# Varying a minibinder against ferrous iron transport protein A

The target is ferrous iron transport protein A from Chloroflexota, possibly a single domain of it: MPFEEIFPLVQAAAGQEVRLVDINGGRRLTHRLVEMGLTPGVRFRILQNSGGPLLLAISDARIALGRGMADQMNVTVD

The starting design is a minibinder of 78 residues: EPVGGDPGNWIFKWPPDDPEIERRIRPLLGRMYELEKRIERARREAKSPAEARRLSQEDVRRLRELDREAEAIARARQ

Predicted complex (target, then binder):
């Protein structure tokens, strides 16, 4: 049974599939993430994280986000 | 939220099967990445929060404009 290691999304590697565990930002940031479909429990894959914006693949969308926002999102390897 | 907000707190999304959107968004991502790097350098090198704001305010404004442009591109093609 794998243990759940939780880490900031900003540290995820390209190719990893992760699940959003929680968002530790304020209400405004949380609302914006929820509007984009990024709620706790959602699963997605990291397409790019090479020191700039993170690029994600989720269901029927591509998402780009800045590193500051990714630092406030906690994920686990799915 | 600070004037212009945290430069790393931006996000937008687009559909995965639209190569025209991909073509328009990728240059914007590159420019946003460069601006994020400039802003982070200014914050690291500044001797005060006021100096950091002064050194980075134009880049923060540009970053916000690019975020809005990217979102508009994605919305127009949904």
């Amino acid at each position: 049974m794998p243990f759940e290691e939780i880490f900031p999304l900003v540290q995820a590697a390209a190719g990893q599939e992760v699940r959003l565990v929680d968002i530790n930002g304020g209400r405004r940031l949380t609302h914006r993430l929820v509007e984009m479909g990024l709620t706790p429990g959602v699963r997605f894959r990291i397409l790019q994280n090479s020191g700039g914006p993170l690029l994600l693949a989720i269901s029927d969308a591509r998402i780009a986000l800045g590193r500051g926002m990714a630092d406030q999102m906690n994920v686990t390897v799915d | 939220e600070p004037v212009g907000g945290d430069p790393g707190n931006w996000i937008f999304k687009w559909p995965p099967d639209d190569p025209e959107i991909e073509r328009r968004i990728r240059p914007l991502l590159g420019r946003m990445y460069e601006l994020e790097k400039r802003i982070e350098r200014a914050r690291r090198e500044a001797k005060s929060p006021a100096e950091a704001r002064r050194l980075s305010q134009e880049d923060v404004r540009r970053l916000r404009e690019l975020d809005r442009e990217a979102e508009a591109i994605a919305r127009a093609r949904q």

The site centers on a target strand running from A61 to L65. Around it lie a target helix carrying R28, L29, R32 and M36, a loop from S50 to P53, and a stretch from G66 to Q72. The binder lays residues 8 to 14 along this surface, pairing backbone with backbone, while its first helix faces the target loop.

All structures here are computed rather than measured, and each change in binding reflects how a predictive model rates the variant's interface. Every step is compared with the baseline, the best design up to that point.

## Step 1: W10->T

For the binder carrying W10->T, predicted association with the target is disfavored relative to the baseline. Binder W10, just before the first strand, rests against target P53, A64, L65 and G66, and its backbone hydrogen bonds to that of G66. With threonine, the binder cannot be placed reliably, perhaps because a small polar side chain cannot cover this patch. The mutation is dropped.

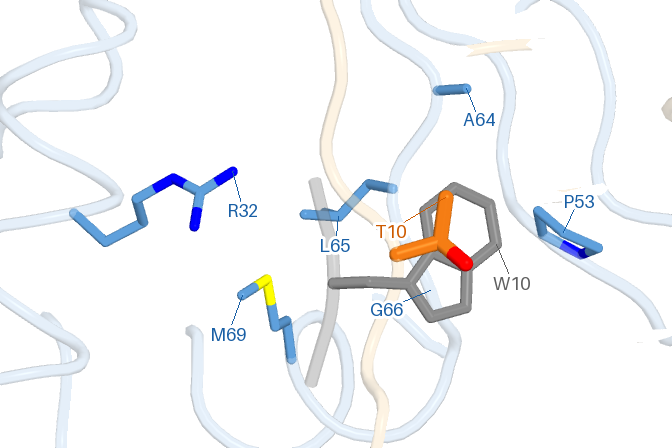
W10->T, with the old side chain in gray, the new one in orange, and target residues including P53, A64, L65 and G66 in blue. These views use one predicted model apiece and draw its polar contacts as dashes; the text follows the consensus of the predictions, so the two can differ.

## Step 2: W10->F

The W10->F substitution reduces predicted affinity for the target. Phenylalanine keeps the backbone bond and still meets target P53 and G66, but no longer reaches A64 or L65. Binder N9 also loses its hydrogen bond to target Q72. The smaller ring seems an incomplete substitute for the broad indole, and W10 stays.

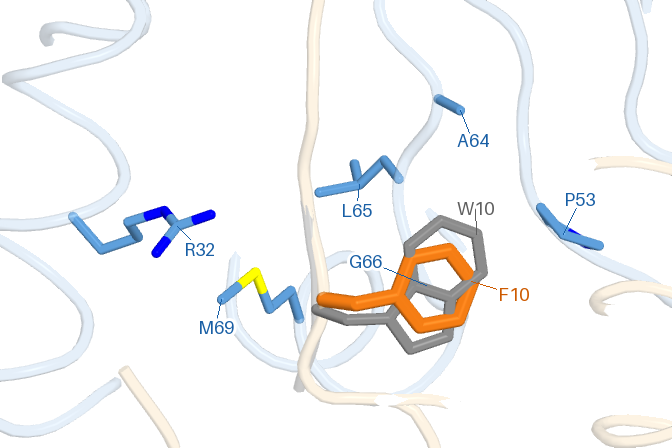
W10->F beside target P53, A64, L65 and G66.

## Step 3: E36->R

The computed consequence of E36->R is weakened binding. Binder E36, on the first helix, only grazes target G66 and R67, yet the arginine variant has no dependable binding geometry. Repulsion from the positive charge of target R67 is a plausible cause. The baseline stands.

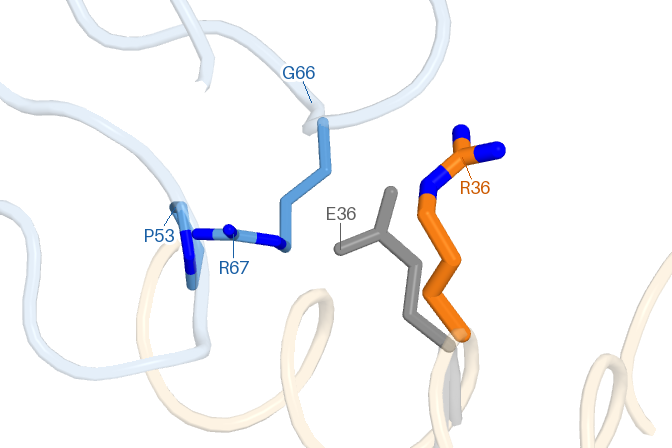
E36->R, laid onto the earlier design's pose, near target P53, G66 and R67.

## Step 4: W14->A

The binder bearing W14->A underperforms the baseline in the prediction. On the binder strand, W14 covers target L55, R62, I63 and A64 and pairs with the backbone of R62. Alanine leaves the binder's placement uncertain. It could in principle form the same backbone bond, so the missing side chain is the likely problem, and W14 is retained.

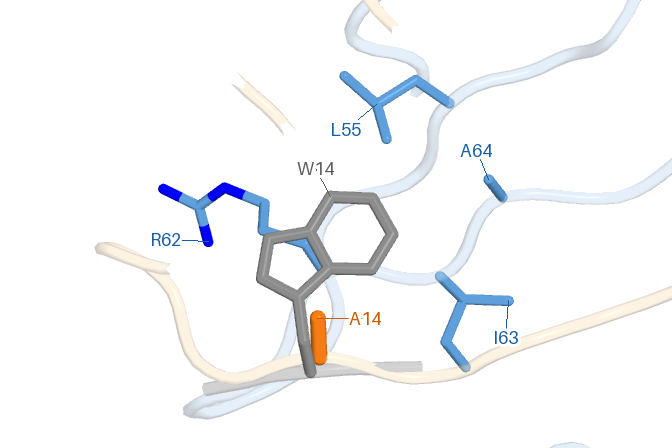
W14->A with target L55, R62, I63 and A64.

## Step 5: W10->L and P16->M

Under W10->L and P16->M together, the interface is expected to become weaker. In the baseline, binder W10 occupies the patch around target P53, while binder P16, in the loop after the strand, leans on target D60 and R62. The double variant yields no trustworthy arrangement, and this step cannot divide the blame. Neither mutation is kept.

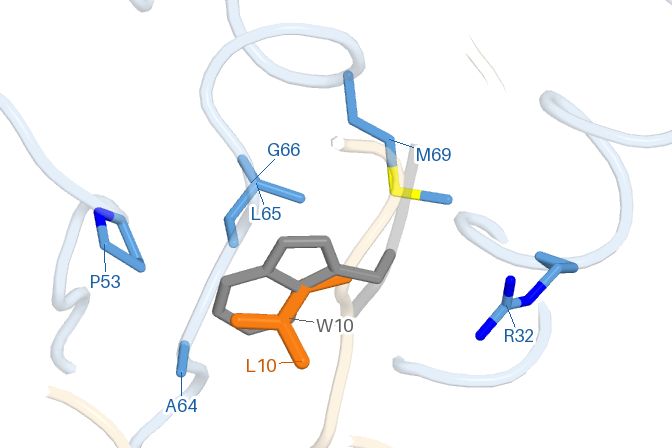
W10->L among target P53, A64, L65 and G66.

## Step 6: N9->E

Following N9->E, the modelled complex shows essentially unchanged binding. Binder loop residue N9 hydrogen bonds to target Q72 and the backbone of M69. Glutamate gives up those bonds and lies against target L29 and M69 instead. Either the new packing compensates or the bonds contribute little. The baseline keeps N9.

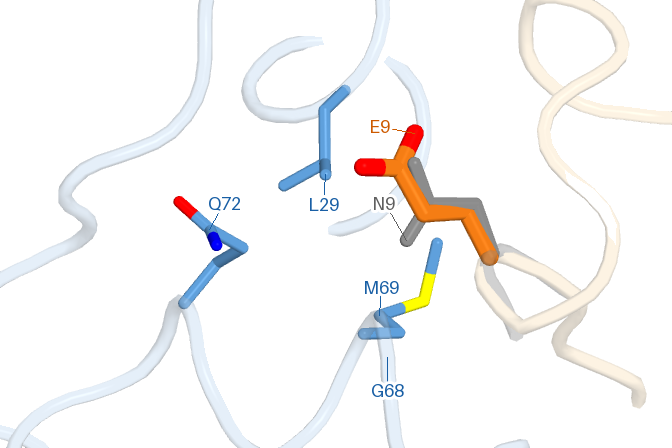
N9->E near target L29, G68, M69 and Q72.

## Step 7: D67->N

For the binder carrying D67->N, predicted association is favored over the baseline. This position on the second helix makes no lasting target contact as either residue, and binder K13 even loses its hydrogen bond to the backbone of target M36. Removing a negative charge might act indirectly, but the contacts do not explain the gain. D67->N is carried forward.

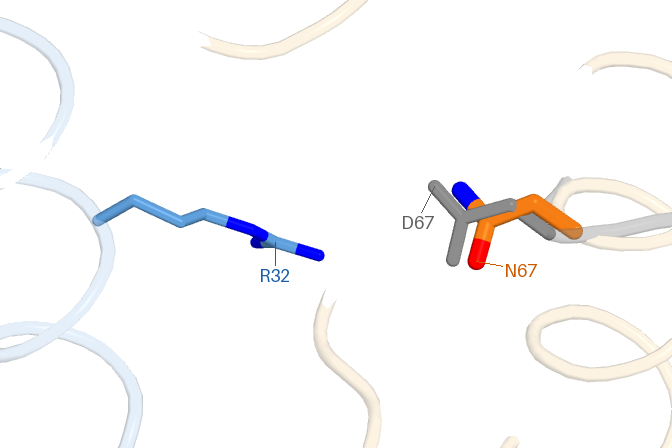
D67->N, shown with target R32.

## Step 8: N9->Y

The N9->Y substitution is roughly neutral for predicted affinity. Tyrosine preserves the new baseline's packing against target L29 and M69 and its hydrogen bond to Q72. It adds packing with target G68 and Q72 but forfeits the bond to the M69 backbone, while binder W14 slips off target I63. Gains and losses may cancel, and the mutation is not adopted.

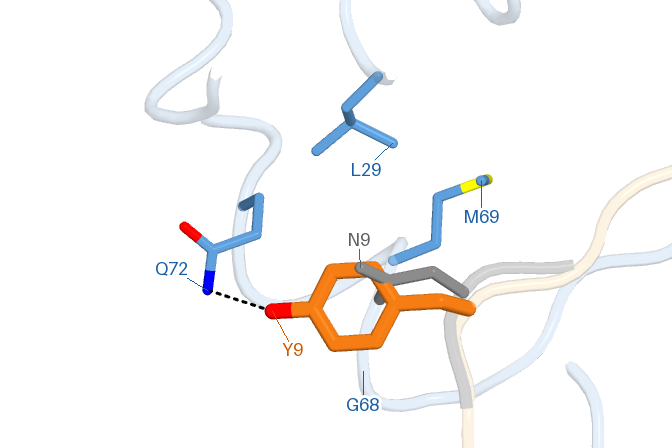
N9->Y beside target L29, G68, M69 and Q72.

## Step 9: V3->I

The expected consequence of V3->I is preserved binding. In the binder's opening loop, V3 touches target R28, L29, R32 and M69. Isoleucine retains all but M69, and the backbone of binder I11 loses its hydrogen bond to target R32. Either branched hydrophobic residue appears to suit this spot, and V3 remains.

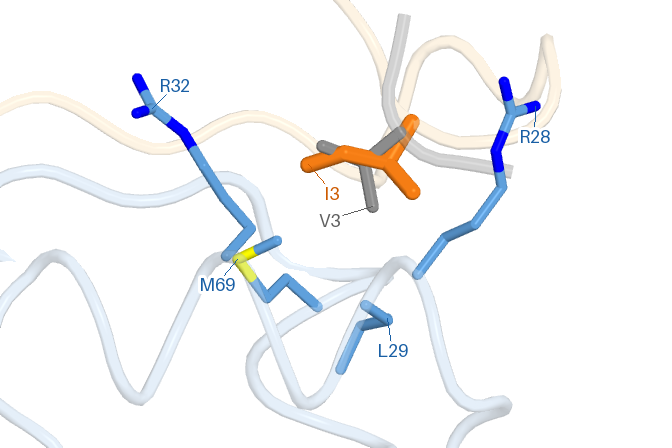
V3->I with target R28, L29, R32 and M69.

## Step 10: W10->F with N67 in place

The binder bearing W10->F is predicted to underperform this baseline too. Phenylalanine holds target P53, L65 and G66, backbone bond included, but again misses A64. Binder L29 gains contact with target L55, whereas binder V3 leaves target R32 and binder N9 loses its bond to target Q72. Reduced coverage would account for both phenylalanine results. The mutation is set aside.

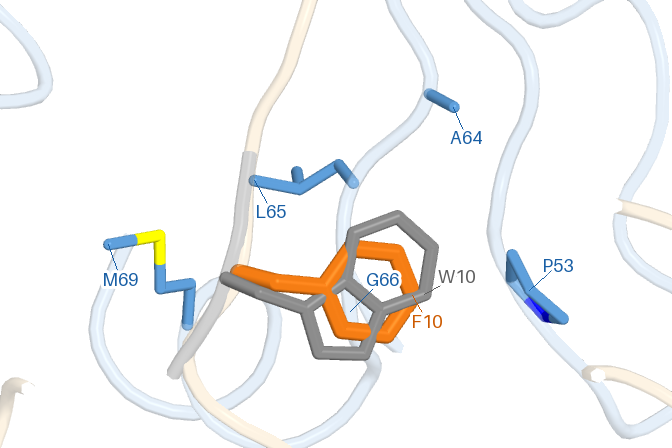
W10->F against target P53, A64, L65, G66 and M69.

## Step 11: G8->L and F12->I

Under G8->L and F12->I, the modelled interface becomes stronger. In the binder loop, L8 keeps the backbone bond to target G68 but not the one to M69. On the strand, I12 keeps the backbone bond to target A64 without phenylalanine's packing there. Binder K13 regains its bond to the backbone of target M36, and binder I11 loses its bond to target R32.

These contacts offer no clear explanation. Replacing glycine may stiffen the loop, and isoleucine generally favors strands, but neither mutation can be credited alone. Both enter the baseline alongside N67.

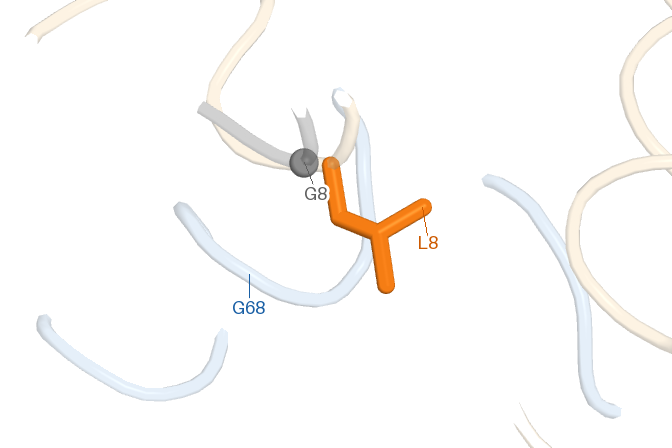
G8->L next to target G68.

## Step 12: L8->F

Following L8->F, the complex shows about the same computed binding. Binder F8 maintains the backbone bond to target G68 and restores the one to M69. Both leucine and phenylalanine engage the target through the main chain, which may be why the larger ring brings no benefit. L8 stays.

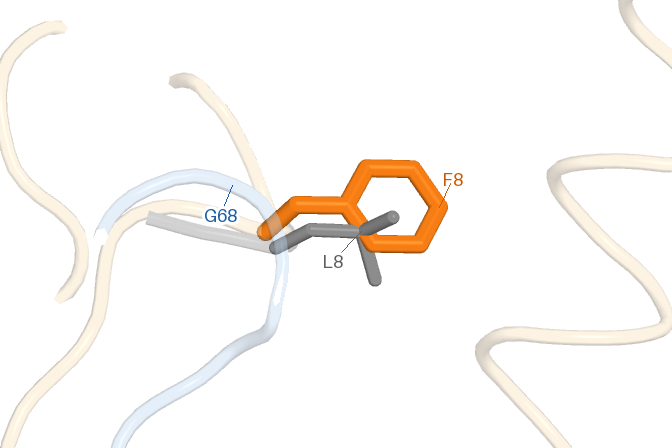
L8->F next to target G68.

## Step 13: W10->L

For the binder carrying W10->L, predicted association is strongly disfavored relative to the baseline. Leucine retains the backbone bond to target G66 but none of the packing across P53, A64, L65 and G66. Binder V3 parts from target R28, binder L29 parts from target A64, and binder N9 trades its bond to target Q72 for contact with M69.

As with threonine and phenylalanine, the side chain is probably too small for the patch, and the scattered losses suggest that tryptophan also helps seat the rest of the binder. The mutation is rejected.

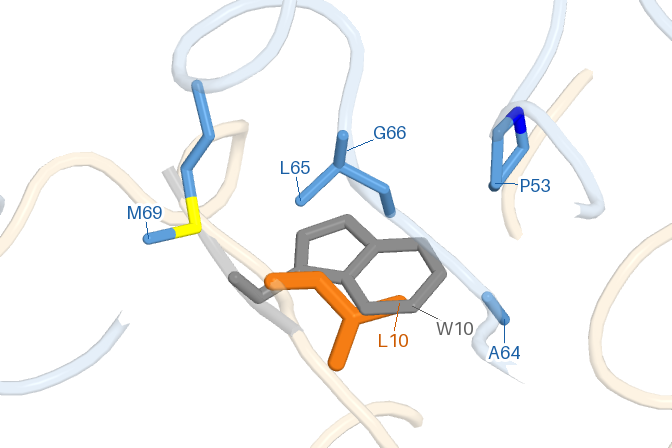
W10->L with target P53, A64, L65, G66 and M69.

## Step 14: E36->K

The E36->K substitution lowers the expected affinity. Binder E36 now sits against target P53, whereas lysine merely brushes target G51 and R67. Binder N9 again loses its bond to target Q72. Arginine and lysine both fare worse here, supporting the inference that a positive charge is unwelcome near target R67. E36 is retained.

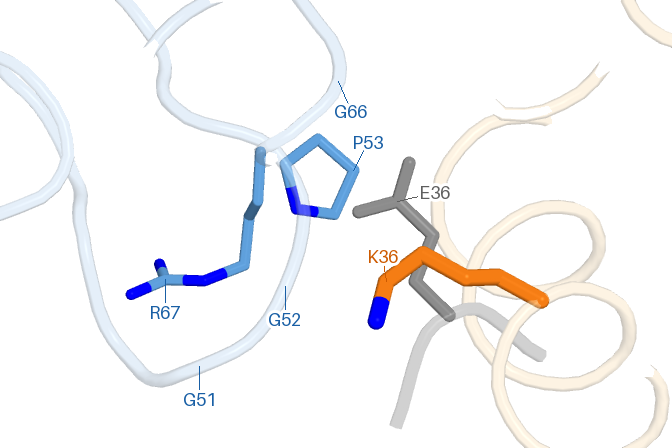
E36->K near target G51, G52, P53, G66 and R67.

## Step 15: W14->P

The predicted consequence of W14->P is greatly weakened binding. Tryptophan spans target L55 and R62 to A64, while the proline variant finds no convincing placement. Proline lacks both the large ring and the backbone NH used in strand pairing, so it probably disrupts the pairing with target R62 as well as the packing. The baseline is unchanged.

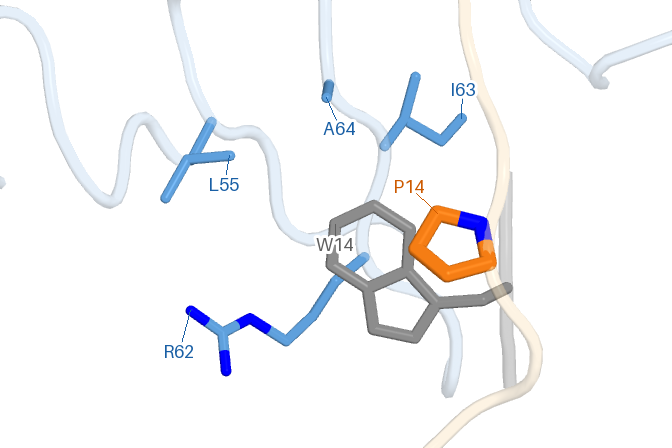
W14->P beside target L55, R62, I63 and A64.

## Step 16: Y33->E

The binder bearing Y33->E far outperforms the baseline in predicted binding. On the first helix, Y33 lies across target G51, G52 and P53 and hydrogen bonds to the backbone of S50. Glutamate instead bonds to the side chain of target S50 and nestles against S50 and G52. Elsewhere, binder E36 gains a bond to the backbone of target R67, and binder N9 gains packing with target L29 and M69.

A carboxylate is a good acceptor for a serine hydroxyl, and shedding the bulky ring may let the helix settle more favorably. Y33->E joins the baseline.

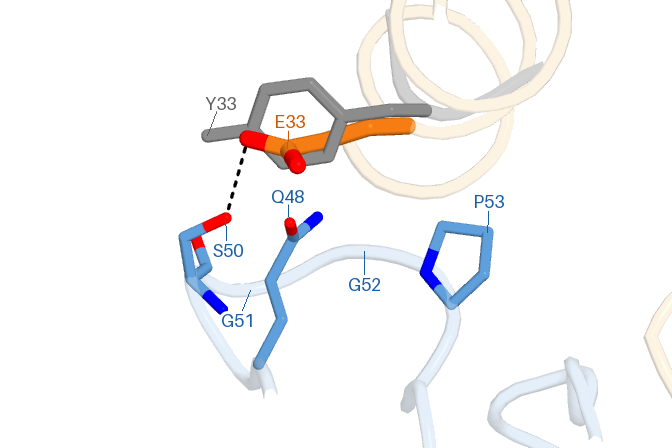
Y33->E with target Q48, S50, G51, G52 and P53.

## Step 17: L8->F with E33 in place

Under L8->F, the interface is now predicted to become weaker. Both residues form backbone bonds to target G68 and M69, so the differences lie elsewhere. Binder I12 gains contact with target A64, but binder N9 stops packing against target M69, and target R67 loses its hydrogen bond with binder E36 and its packing with binder E40.

The same mutation is neutral in step 12, suggesting that the ring's cost depends on the surrounding contacts it can disturb. L8 is kept.

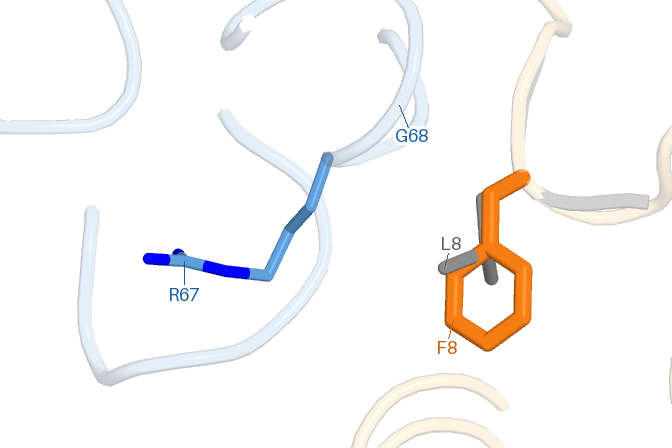
L8->F near target R67 and G68.

## Step 18: D17->N

Following D17->N, the complex shows no real change in modelled binding. Binder loop residue D17 forms a salt bridge with target R62, and asparagine makes no persistent contact in its place. The bridge apparently adds little, as is common where water competes for charged groups. D17 remains.

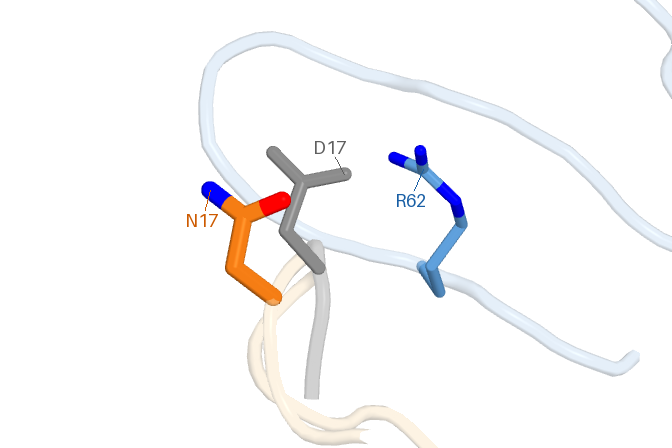
D17->N, shown with target R62.

## Step 19: P16->A

For the binder carrying P16->A, predicted association is on par with the baseline. Alanine matches proline's contacts with target D60, A61 and R62 and adds a backbone bond to D60, plausibly through its free NH. Binder W14 loses touch with target I63, which may offset that gain. The mutation is not carried forward.

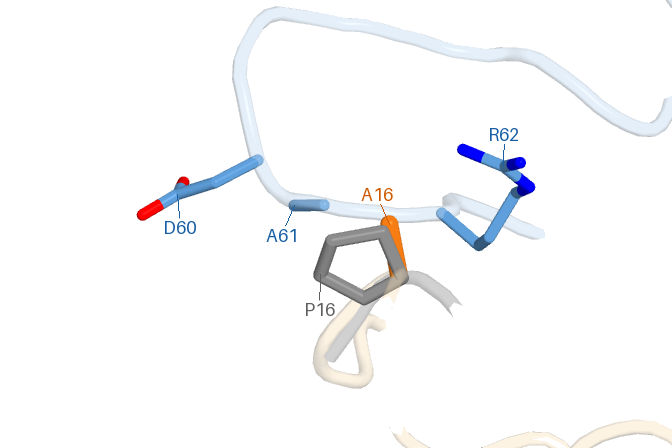
P16->A beside target D60, A61 and R62.

## The resulting design

The best design overall is the variant from step 16, carrying G8->L, F12->I, Y33->E and D67->N. It ranks far above the start, and its interface is predicted with confidence.

Its sequence is: EPVGGDPLNWIIKWPPDDPEIERRIRPLLGRMEELEKRIERARREAKSPAEARRLSQEDVRRLRELNREAEAIARARQ

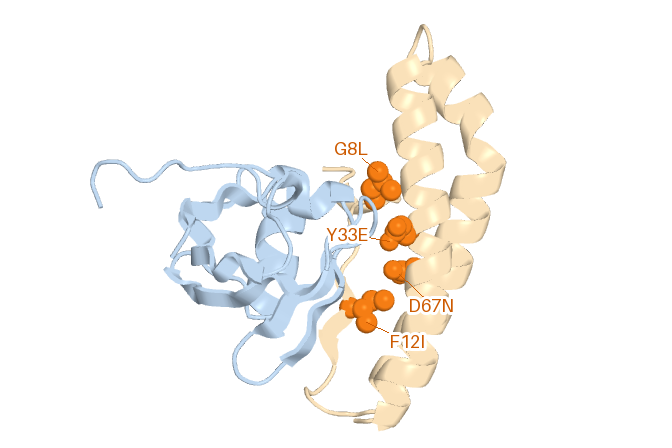
The whole final complex, with the target in pale blue, the binder in pale orange, and side chains that differ from the start as orange spheres.

## What this target wants from a binder

The predictions favor a binder segment that pairs with the target backbone at R62, A64, G66, G68 and M69, anchored by large aromatic side chains. Binder W10 covers the patch around target P53, and binder W14 covers the one around target L55. Between them, binder I11 and K13 rest against target M36 and I63, though neither is varied here. Binder L8 and I12 are favored as a pair, and binder N67 helps for reasons the contacts do not reveal.

On the binder's first helix, the predictions favor acidic residues: E33 facing target S50, and E36 near target R67, with which the untested binder E40 forms a salt bridge. Binder positions 3, 9, 16 and 17 look more forgiving, since each accepts the single mutations tried there.

The changes to avoid, by these predictions, are smaller side chains at binder positions 10 and 14, especially leucine at 10 and proline at 14, a positive charge at position 36, and phenylalanine at position 8 once E33 is present.